# Designing a minibinder for a Megamonas YubB ferredoxin-like domain-containing protein

Target sequence: MPNWCCGILKIRGIKQDVINFLTNGLIAVDYIGNDVKESRFYVDEYGDINYIPSKNLSHFWIEGTRRGFVYPDNYICNYYNEEKDEVIVCLDAKFAWTIYTEQLLKISKKYNIDLKIYAFERGMEFNLDIEVSKGKVIKSEVVKFDNYMWDCIDPLSGG

Starting binder sequence: GLEEIIMALIKKYEKYLKQSSDPKEVLELLKENGARERLALVTPHIFDEYPEIFPKPSKIANITEEELDKQIDKEIVQLLEYMLKKYKEQQ

Folding the sequences together gives this model.
């Protein structure tokens, strides 16, 4: 069992670019590591981001990461700025052991999107504060605490 | 449950399990055939659900990519050991 880095993955960009990442960069996987081809993200008739569930679906793997996953059944929301044709999608995410900023940077470059996560790693009592935008690392910090239980805003997150 | 997951994994990877009873040798076969990555996606979720069978490994803060590779390999070897044991029981 890994220590999980848990947080909300925030994805921002031009609407079509974000949709392209959601449909091609998030891989539905079953409990034994096979693709679940019937499950994918889509834009519904109201313009909201949704996904197609399946009884075989275990999680969505963030392709390009070692072991980063998103869980839309736990948390998903979106916000669309029509003036900029820009969407923000927020997904519950877990990364085993740590998050490698270079992997998120490559994804940001590939899809022309921004990625941001503040993640909680309760097991070793540190958080990660990472933001990549337009092919650049904006922030990549390990946040440490004198007393994690007292000083961290959500010390029971992660694991 | 776990038995169903393990039986499905055995069926999926049987062509490698047939070639060696040593889980480390099976892991090398998986690497040579590009199959390691998919099994690496499975171990954290199985181990999280069945910690009494797959005990938590040592904690490492700020793990490097090299250390993560070694940790992934340890997890896979543990799962393969369990799969090989169950596979042998069926022979």
């Amino acid at each position: 069992m890994p220590n999980w880095c848990c947080g909300i993955l925030k994805i921002r960009g031009i609407k079509q670019d974000v949709i392209n990442f959601l449909t091609n960069g998030l891989i539905a996987v079953d409990y034994i590591g096979n693709d679940v081809k019937e499950s994918r993200f889509y834009v519904d008739e109201y313009g909201d981001i949704n996904y197609i569930p399946s009884k075989n679906l275990s999680h969505f793997w963030i392709e390009g990461t070692r072991r980063g996953f998103v869980y839309p059944d736990n948390y998903i929301c979106n916000y669309y700025n029509e003036e900029k044709d820009e969407v923000i999608v927020c997904l519950d995410a877990k990364f085993a052991w740590t998050i490698y900023t270079e992997q998120l940077l490559k994804i940001s470059k590939k899809y022309n999107i921004d990625l941001k996560i503040y993640a909680f790693e309760r097991g070793m009592e540190f958080n990660l504060d990472i933001e990549v935008s337009k092919g650049k690392v904006i922030k990549s910090e390990v946040v440490k605490f004198d007393n994690y239980m007292w000083d961290c805003i959500d010390p029971l997150s992660g694991g | 449950g776990l038995e169903e997951i393990i039986m499905a994994l055995i069926k999926k990877y049987e062509k490698y399990l047939k070639q060696s009873s040593d889980p480390k040798e099976v892991l090398e076969l998986l690497k040579e055939n590009g199959a390691r990555e998919r099994l690496a996606l499975v171990t954290p979720h199985i181990f999280d659900e069945y910690p009494e069978i797959f005990p938590k490994p040592s904690k490492i803060a700020n793990i490097t990519e090299e250390e993560l590779d070694k940790q992934i390999d340890k997890e896979i070897v543990q799962l393969l050991e369990y799969m090989l044991k169950k596979y042998k029981e069926q022979q």

All structures and outcomes described here come from computer models rather than laboratory measurements.

## Design 1: K56R

The starting binder serves as the baseline. Its loop residue Lys56 lies against target Met1 and hydrogen-bonds to target Asn3. With K56R, the modelled interaction is essentially unchanged, and the baseline stays. Arginine keeps the positive charge but only grazes these two residues, suggesting that the lysine contacts contribute little.

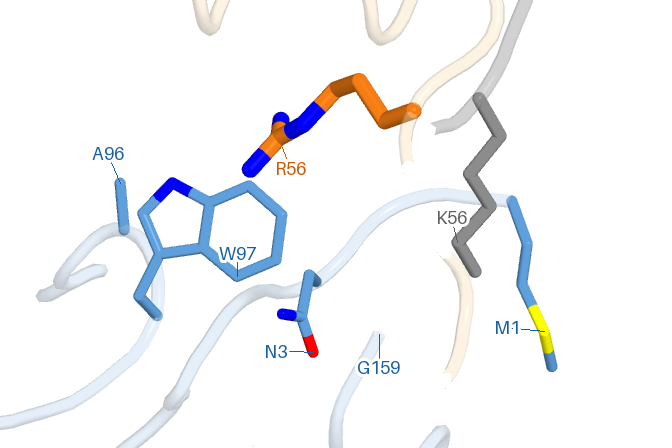
K56R near target Met1 and Asn3, with the old side chain in gray, the new one in orange and target residues in blue. Each close-up shows one of several predicted models, with close polar atoms joined by dashes; the description keeps to bonds found in a majority of the models.

## Design 2: R38L

Arg38, in binder helix 3, forms a salt bridge with target Asp35 and a hydrogen bond to the target's Gly33 backbone. R38L is predicted to impair binding and is discarded. Leucine finds no lasting partner. With neither a charge nor a side-chain hydrogen-bond donor, it is probably a poor match for this polar loop.

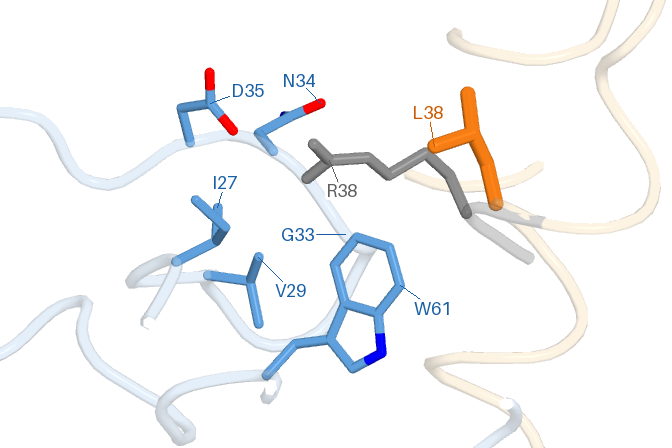
R38L beside target Gly33, Asn34 and Asp35.

## Design 3: H45I

His45, also in binder helix 3, rests against target His59 and Phe69 and hydrogen-bonds to target Tyr71. H45I is level with the baseline by the score and is not kept. Isoleucine retains the first two contacts and reaches target Trp4. This extra nonpolar contact may offset the lost hydrogen bond.

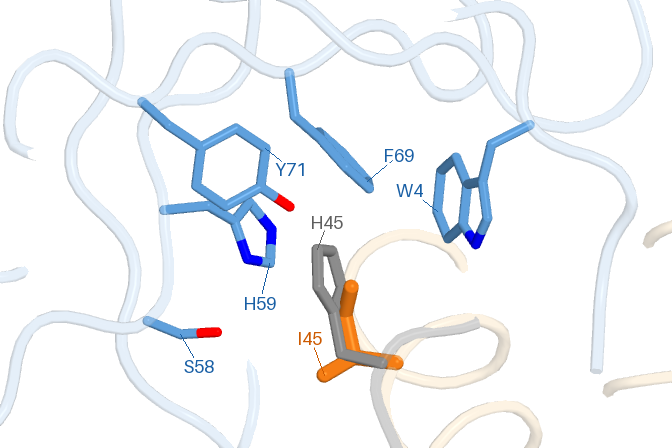
H45I among target Trp4, His59, Phe69 and Tyr71.

## Design 4: F47L and D48E

Phe47 and Asp48 of binder helix 3 both touch target Met1. Replacing them together has little effect on predicted binding, so the baseline stands. Both new residues still meet Met1, and the longer Glu48 adds a hydrogen bond to target Trp4 and a salt bridge with target Lys94. Binder Leu41 and Pro44 lose contact with target Phe69, however, which may cancel these gains.

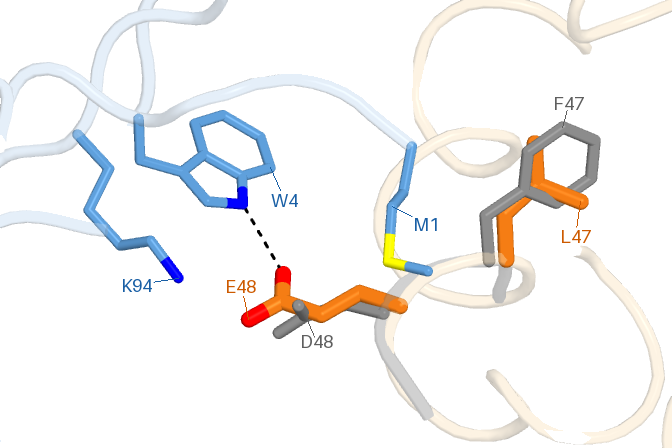
F47L and D48E with target Met1, Trp4 and Lys94.

## Design 5: E37Q

Glu37, in binder helix 3, has no persistent contact with the target. E37Q leaves the modelled interaction about as strong as before and is not adopted. The neutral glutamine settles against target Trp61, but this added contact appears insufficient to matter here.

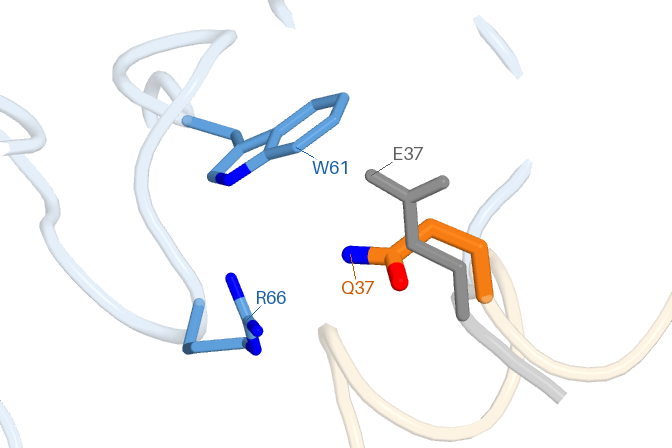
E37Q near target Trp61 and Arg66.

## Design 6: L9W and V42L

Binder Leu9, in helix 1, and Val42, in helix 3, both press against target Ile32. With L9W and V42L, the modelled interaction gets much weaker, and the pair is rejected. Trp9 still meets Ile32, while Leu42 also touches target Tyr31 and Gly33. Two larger side chains may crowd this hydrophobic site, although their individual effects cannot be separated.

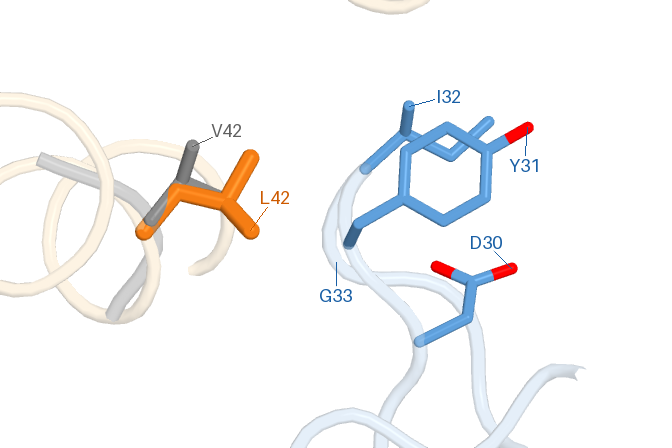
V42L beside target Tyr31, Ile32 and Gly33.

## Design 7: R38Y and A40G

In binder helix 3, Arg38 engages target Gly33 and Asp35, while Ala40 only brushes target Arg67. The double replacement is inferior by the score and is dropped. Gly40 makes a backbone hydrogen bond to Arg67, but Tyr38 holds no stable contact. Design 2 suggests that losing the arginine could be explanation enough, though glycine may also destabilize the helix.

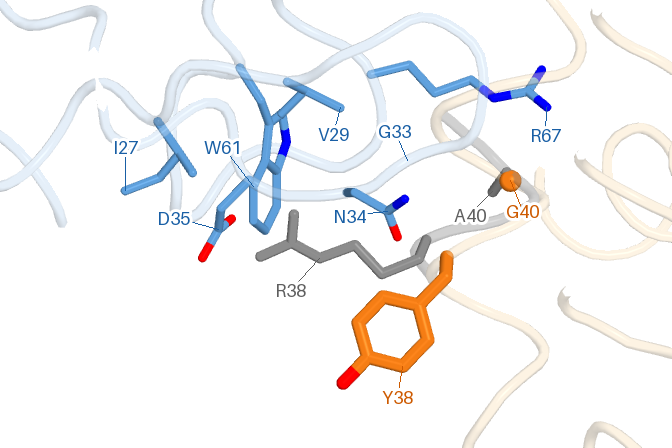
R38Y and A40G with target Gly33, Asp35 and Arg67.

## Design 8: I5L

Ile5, in binder helix 1, makes only glancing contact with target Tyr31 and Ile32. I5L is predicted neither to improve nor to impair binding, and the baseline remains. Leucine sits more closely against Tyr31, but this peripheral position seems to accept either isomer.

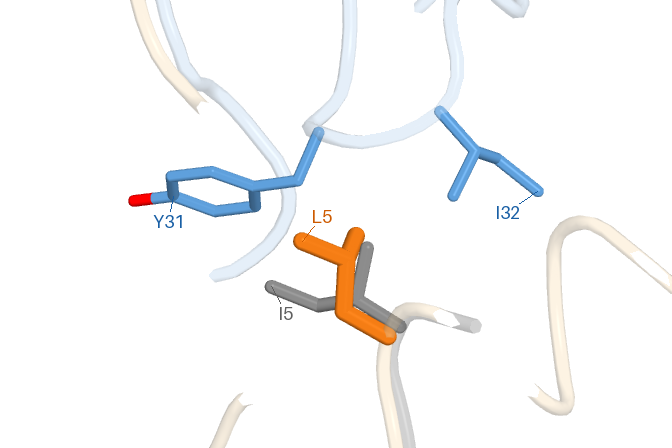
I5L near target Tyr31 and Ile32.

## Design 9: E37D and I63L

Binder Glu37 lacks a regular partner, whereas the binder's loop residue Ile63 touches target Thr98 and hydrogen-bonds through its backbone to target Tyr100. By the score, E37D with I63L is comparable to the baseline, which is retained. Asp37 is likewise unengaged. Leu63 loses the Thr98 contact but preserves the backbone bond, which may be the more important of the two.

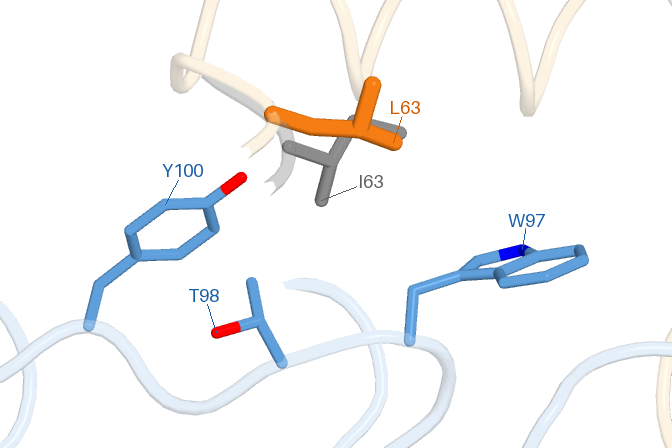
I63L beside target Trp97, Thr98 and Tyr100.

## Design 10: L9A and P55L

Binder Leu9 lies against target Ile32, and the binder's loop residue Pro55 skims target Met1. The modelled interaction hardly changes with L9A and P55L, and neither is carried forward. Ala9 scarcely reaches Ile32, and Leu55 has no consistent partner. A large side chain at position 9 thus seems dispensable, perhaps because binder Ala8 and Val42 also cover Ile32.

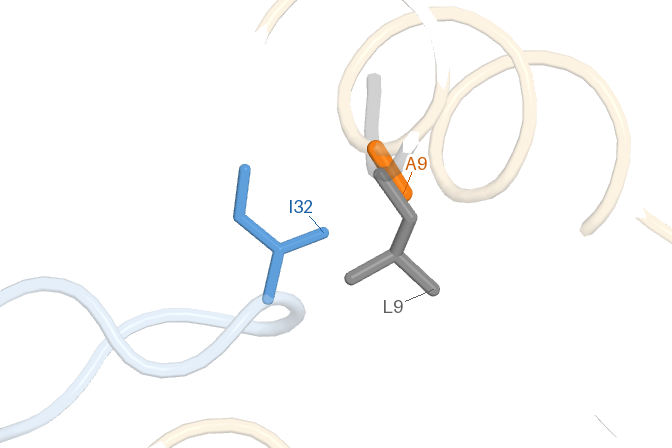
L9A near target Ile32.

## Design 11: L9R and Y13R

In binder helix 1, Leu9 contacts target Ile32 and Tyr13 touches it lightly. Replacing both with arginine is predicted to impair binding severely, so the baseline is kept. The model cannot place this binder reliably, leaving no new contacts to interpret. Two positive charges beside a hydrophobic side chain are plausibly unfavorable, and they may also disturb the binder's own fold.

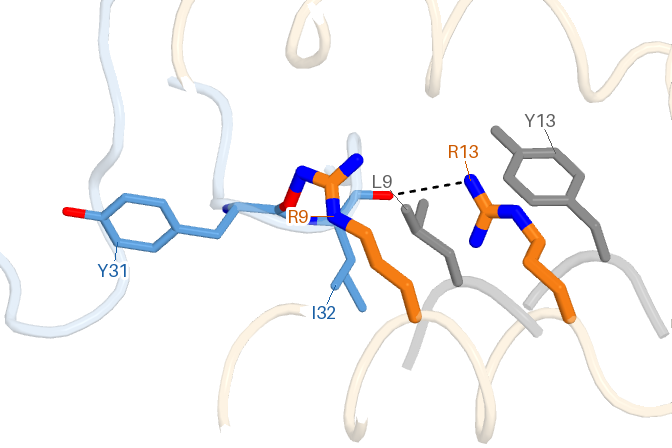
L9R and Y13R near target Tyr31 and Ile32.

## Design 12: L68Q

Leu68, in binder helix 4, nestles against target Arg66, Trp97 and Tyr100. L68Q is superior by the score and becomes the new baseline. Glutamine stays against both aromatic rings and adds hydrogen bonds to target Tyr100 and the target's Ala96 backbone. The likely advantage is that its amide satisfies polar groups that leucine cannot, while filling a similar space.

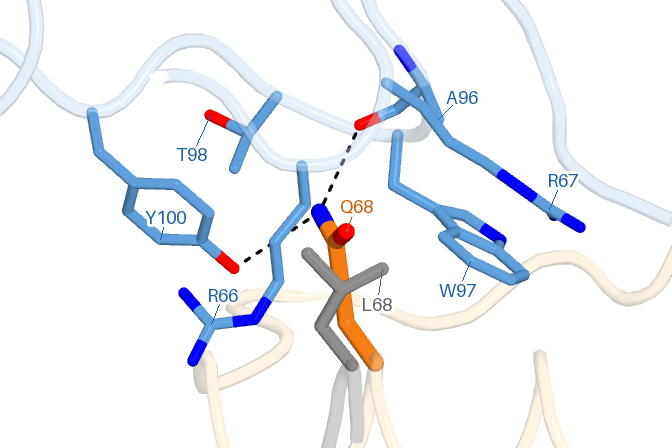
L68Q among target Arg66, Ala96, Trp97 and Tyr100.

## Design 13: R38L and K59L

In the baseline, now carrying Gln68, binder Arg38 still engages target Gly33 and Asp35. The binder's loop residue Lys59 touches target Gly123 and Met124 and hydrogen-bonds to the Gly123 backbone. This design is far inferior by the score and is set aside.

Leu38 only grazes Gly33. Leu59 keeps both neighbors and reaches target Asn3, but cannot form the side-chain hydrogen bond. The drop exceeds that of R38L alone, hinting that both polar losses matter, although the baselines differ.

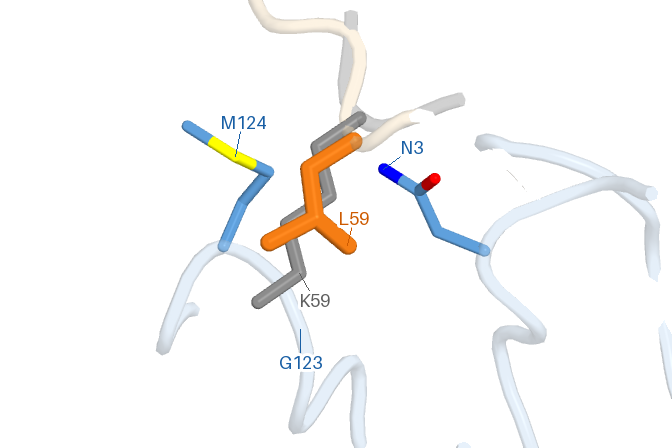
K59L with target Asn3, Gly123 and Met124.

## Design 14: A40Y

In the baseline, Ala40 of binder helix 3 hydrogen-bonds through its backbone to target Arg67. The modelled interaction gets weaker with A40Y, so alanine stays. Tyrosine preserves that bond and leans against target Arg66, while binder Glu65 loses its contact there. The ring may displace a more useful partner, but the contacts do not settle the cause.

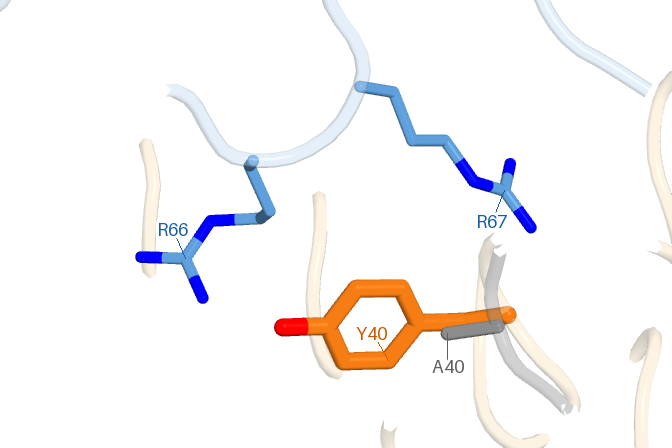
A40Y beside target Arg66 and Arg67.

## Design 15: V42H and E75N

Binder Val42 rests against target Tyr31 and Ile32. Glu75, in binder helix 4, forms a salt bridge with target Arg67, touches target Met1 and hydrogen-bonds to its backbone. Together, V42H and E75N are predicted to impair binding greatly and are rejected.

His42 adds contact with target Gly33 and a hydrogen bond to the Ile32 backbone, but binder Leu41 loses its contacts with target His59 and Phe69. The shorter, neutral Asn75 hardly reaches either former partner. Crowding at position 42, as suspected in design 6, or the missing salt bridge could be responsible.

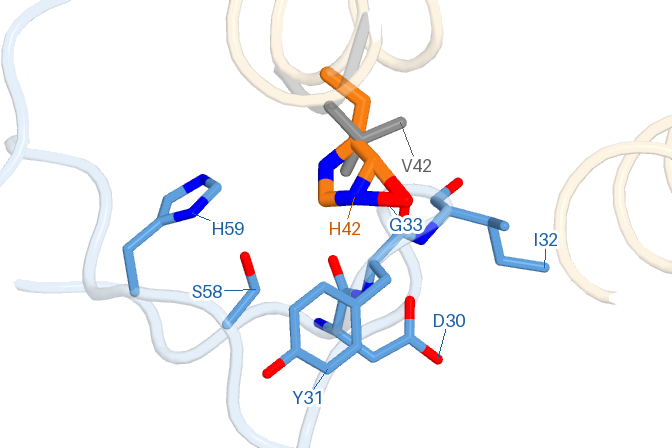
V42H near target Tyr31, Ile32 and Gly33.

## Design 16: E37Q and I63P

Binder Glu37 remains without a regular partner, while binder Ile63 touches target Trp97 and makes its backbone hydrogen bond to target Tyr100. E37Q with I63P is predicted to improve binding, and both replacements enter the baseline.

Gln37 lies against target Trp61 and hydrogen-bonds to the target's Arg66 backbone. Pro63 keeps the existing contacts and adds target Thr98, and its ring may stiffen the binder loop. E37Q alone made little difference, but that was before Gln68 was present, so neither replacement can take sole credit.

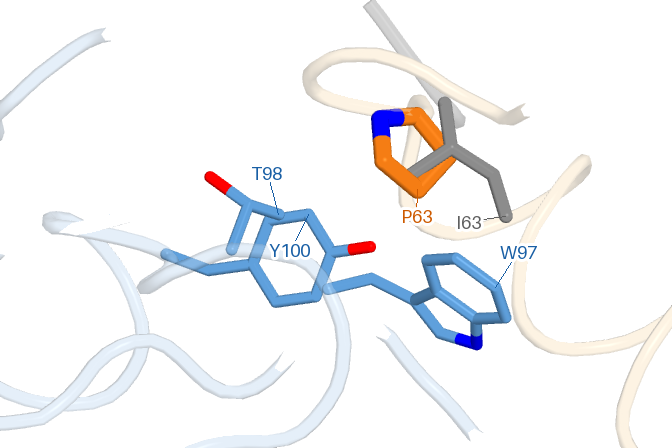
I63P beside target Trp97, Thr98 and Tyr100.

## The final design

The best design carries E37Q, I63P and L68Q. It is far superior to the starting binder by the score, and its interface is predicted with confidence.

Final binder sequence: GLEEIIMALIKKYEKYLKQSSDPKEVLELLKENGARQRLALVTPHIFDEYPEIFPKPSKIANPTEEEQDKQIDKEIVQLLEYMLKKYKEQQ

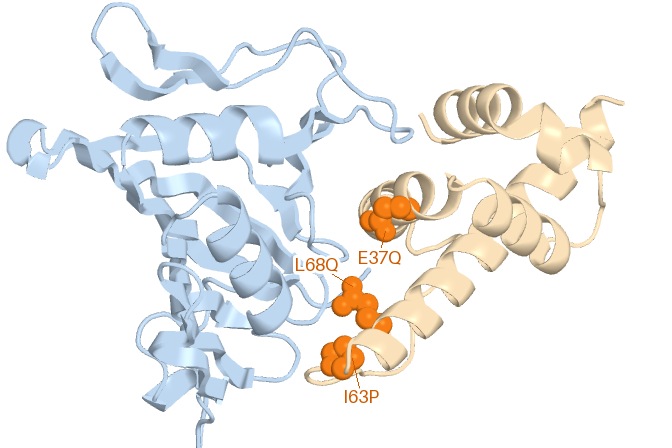
The final complex, with the target in pale blue, the binder in pale orange and side chains that differ from the start as orange spheres.

## What the predictions favor

The predictions favor side chains that combine close contact with hydrogen bonding. Glutamine at binder position 68, against target Trp97 and Tyr100, is the clearest example. The pairing of binder Gln37 and Pro63 is also favored, with the binder backbone at positions 63 and 64 bonded to target Tyr100.

Binder position 38 appears to need arginine, reaching target Gly33 and Asp35, since every design that removes it is inferior by the score. Binder Glu75 opposite target Arg67, and Lys59 near target Met124, are worth keeping, although the evidence comes only from paired replacements.

Around target Ile32, the predictions favor nonpolar residues of modest size: alanine at binder position 8, leucine or alanine at 9, and valine at 42. Binder Leu41 and Pro44 supply further contact with the target's aromatic residues, but are untested. Binder positions 5, 45, 47, 48, 55 and 56 tolerate the replacements tried.

The changes to avoid are added bulk or positive charge around target Ile32, a large ring at binder position 40, and the loss of the salt bridges to target Asp35 and Arg67. Extra contacts alone do not ensure a stronger modelled interaction.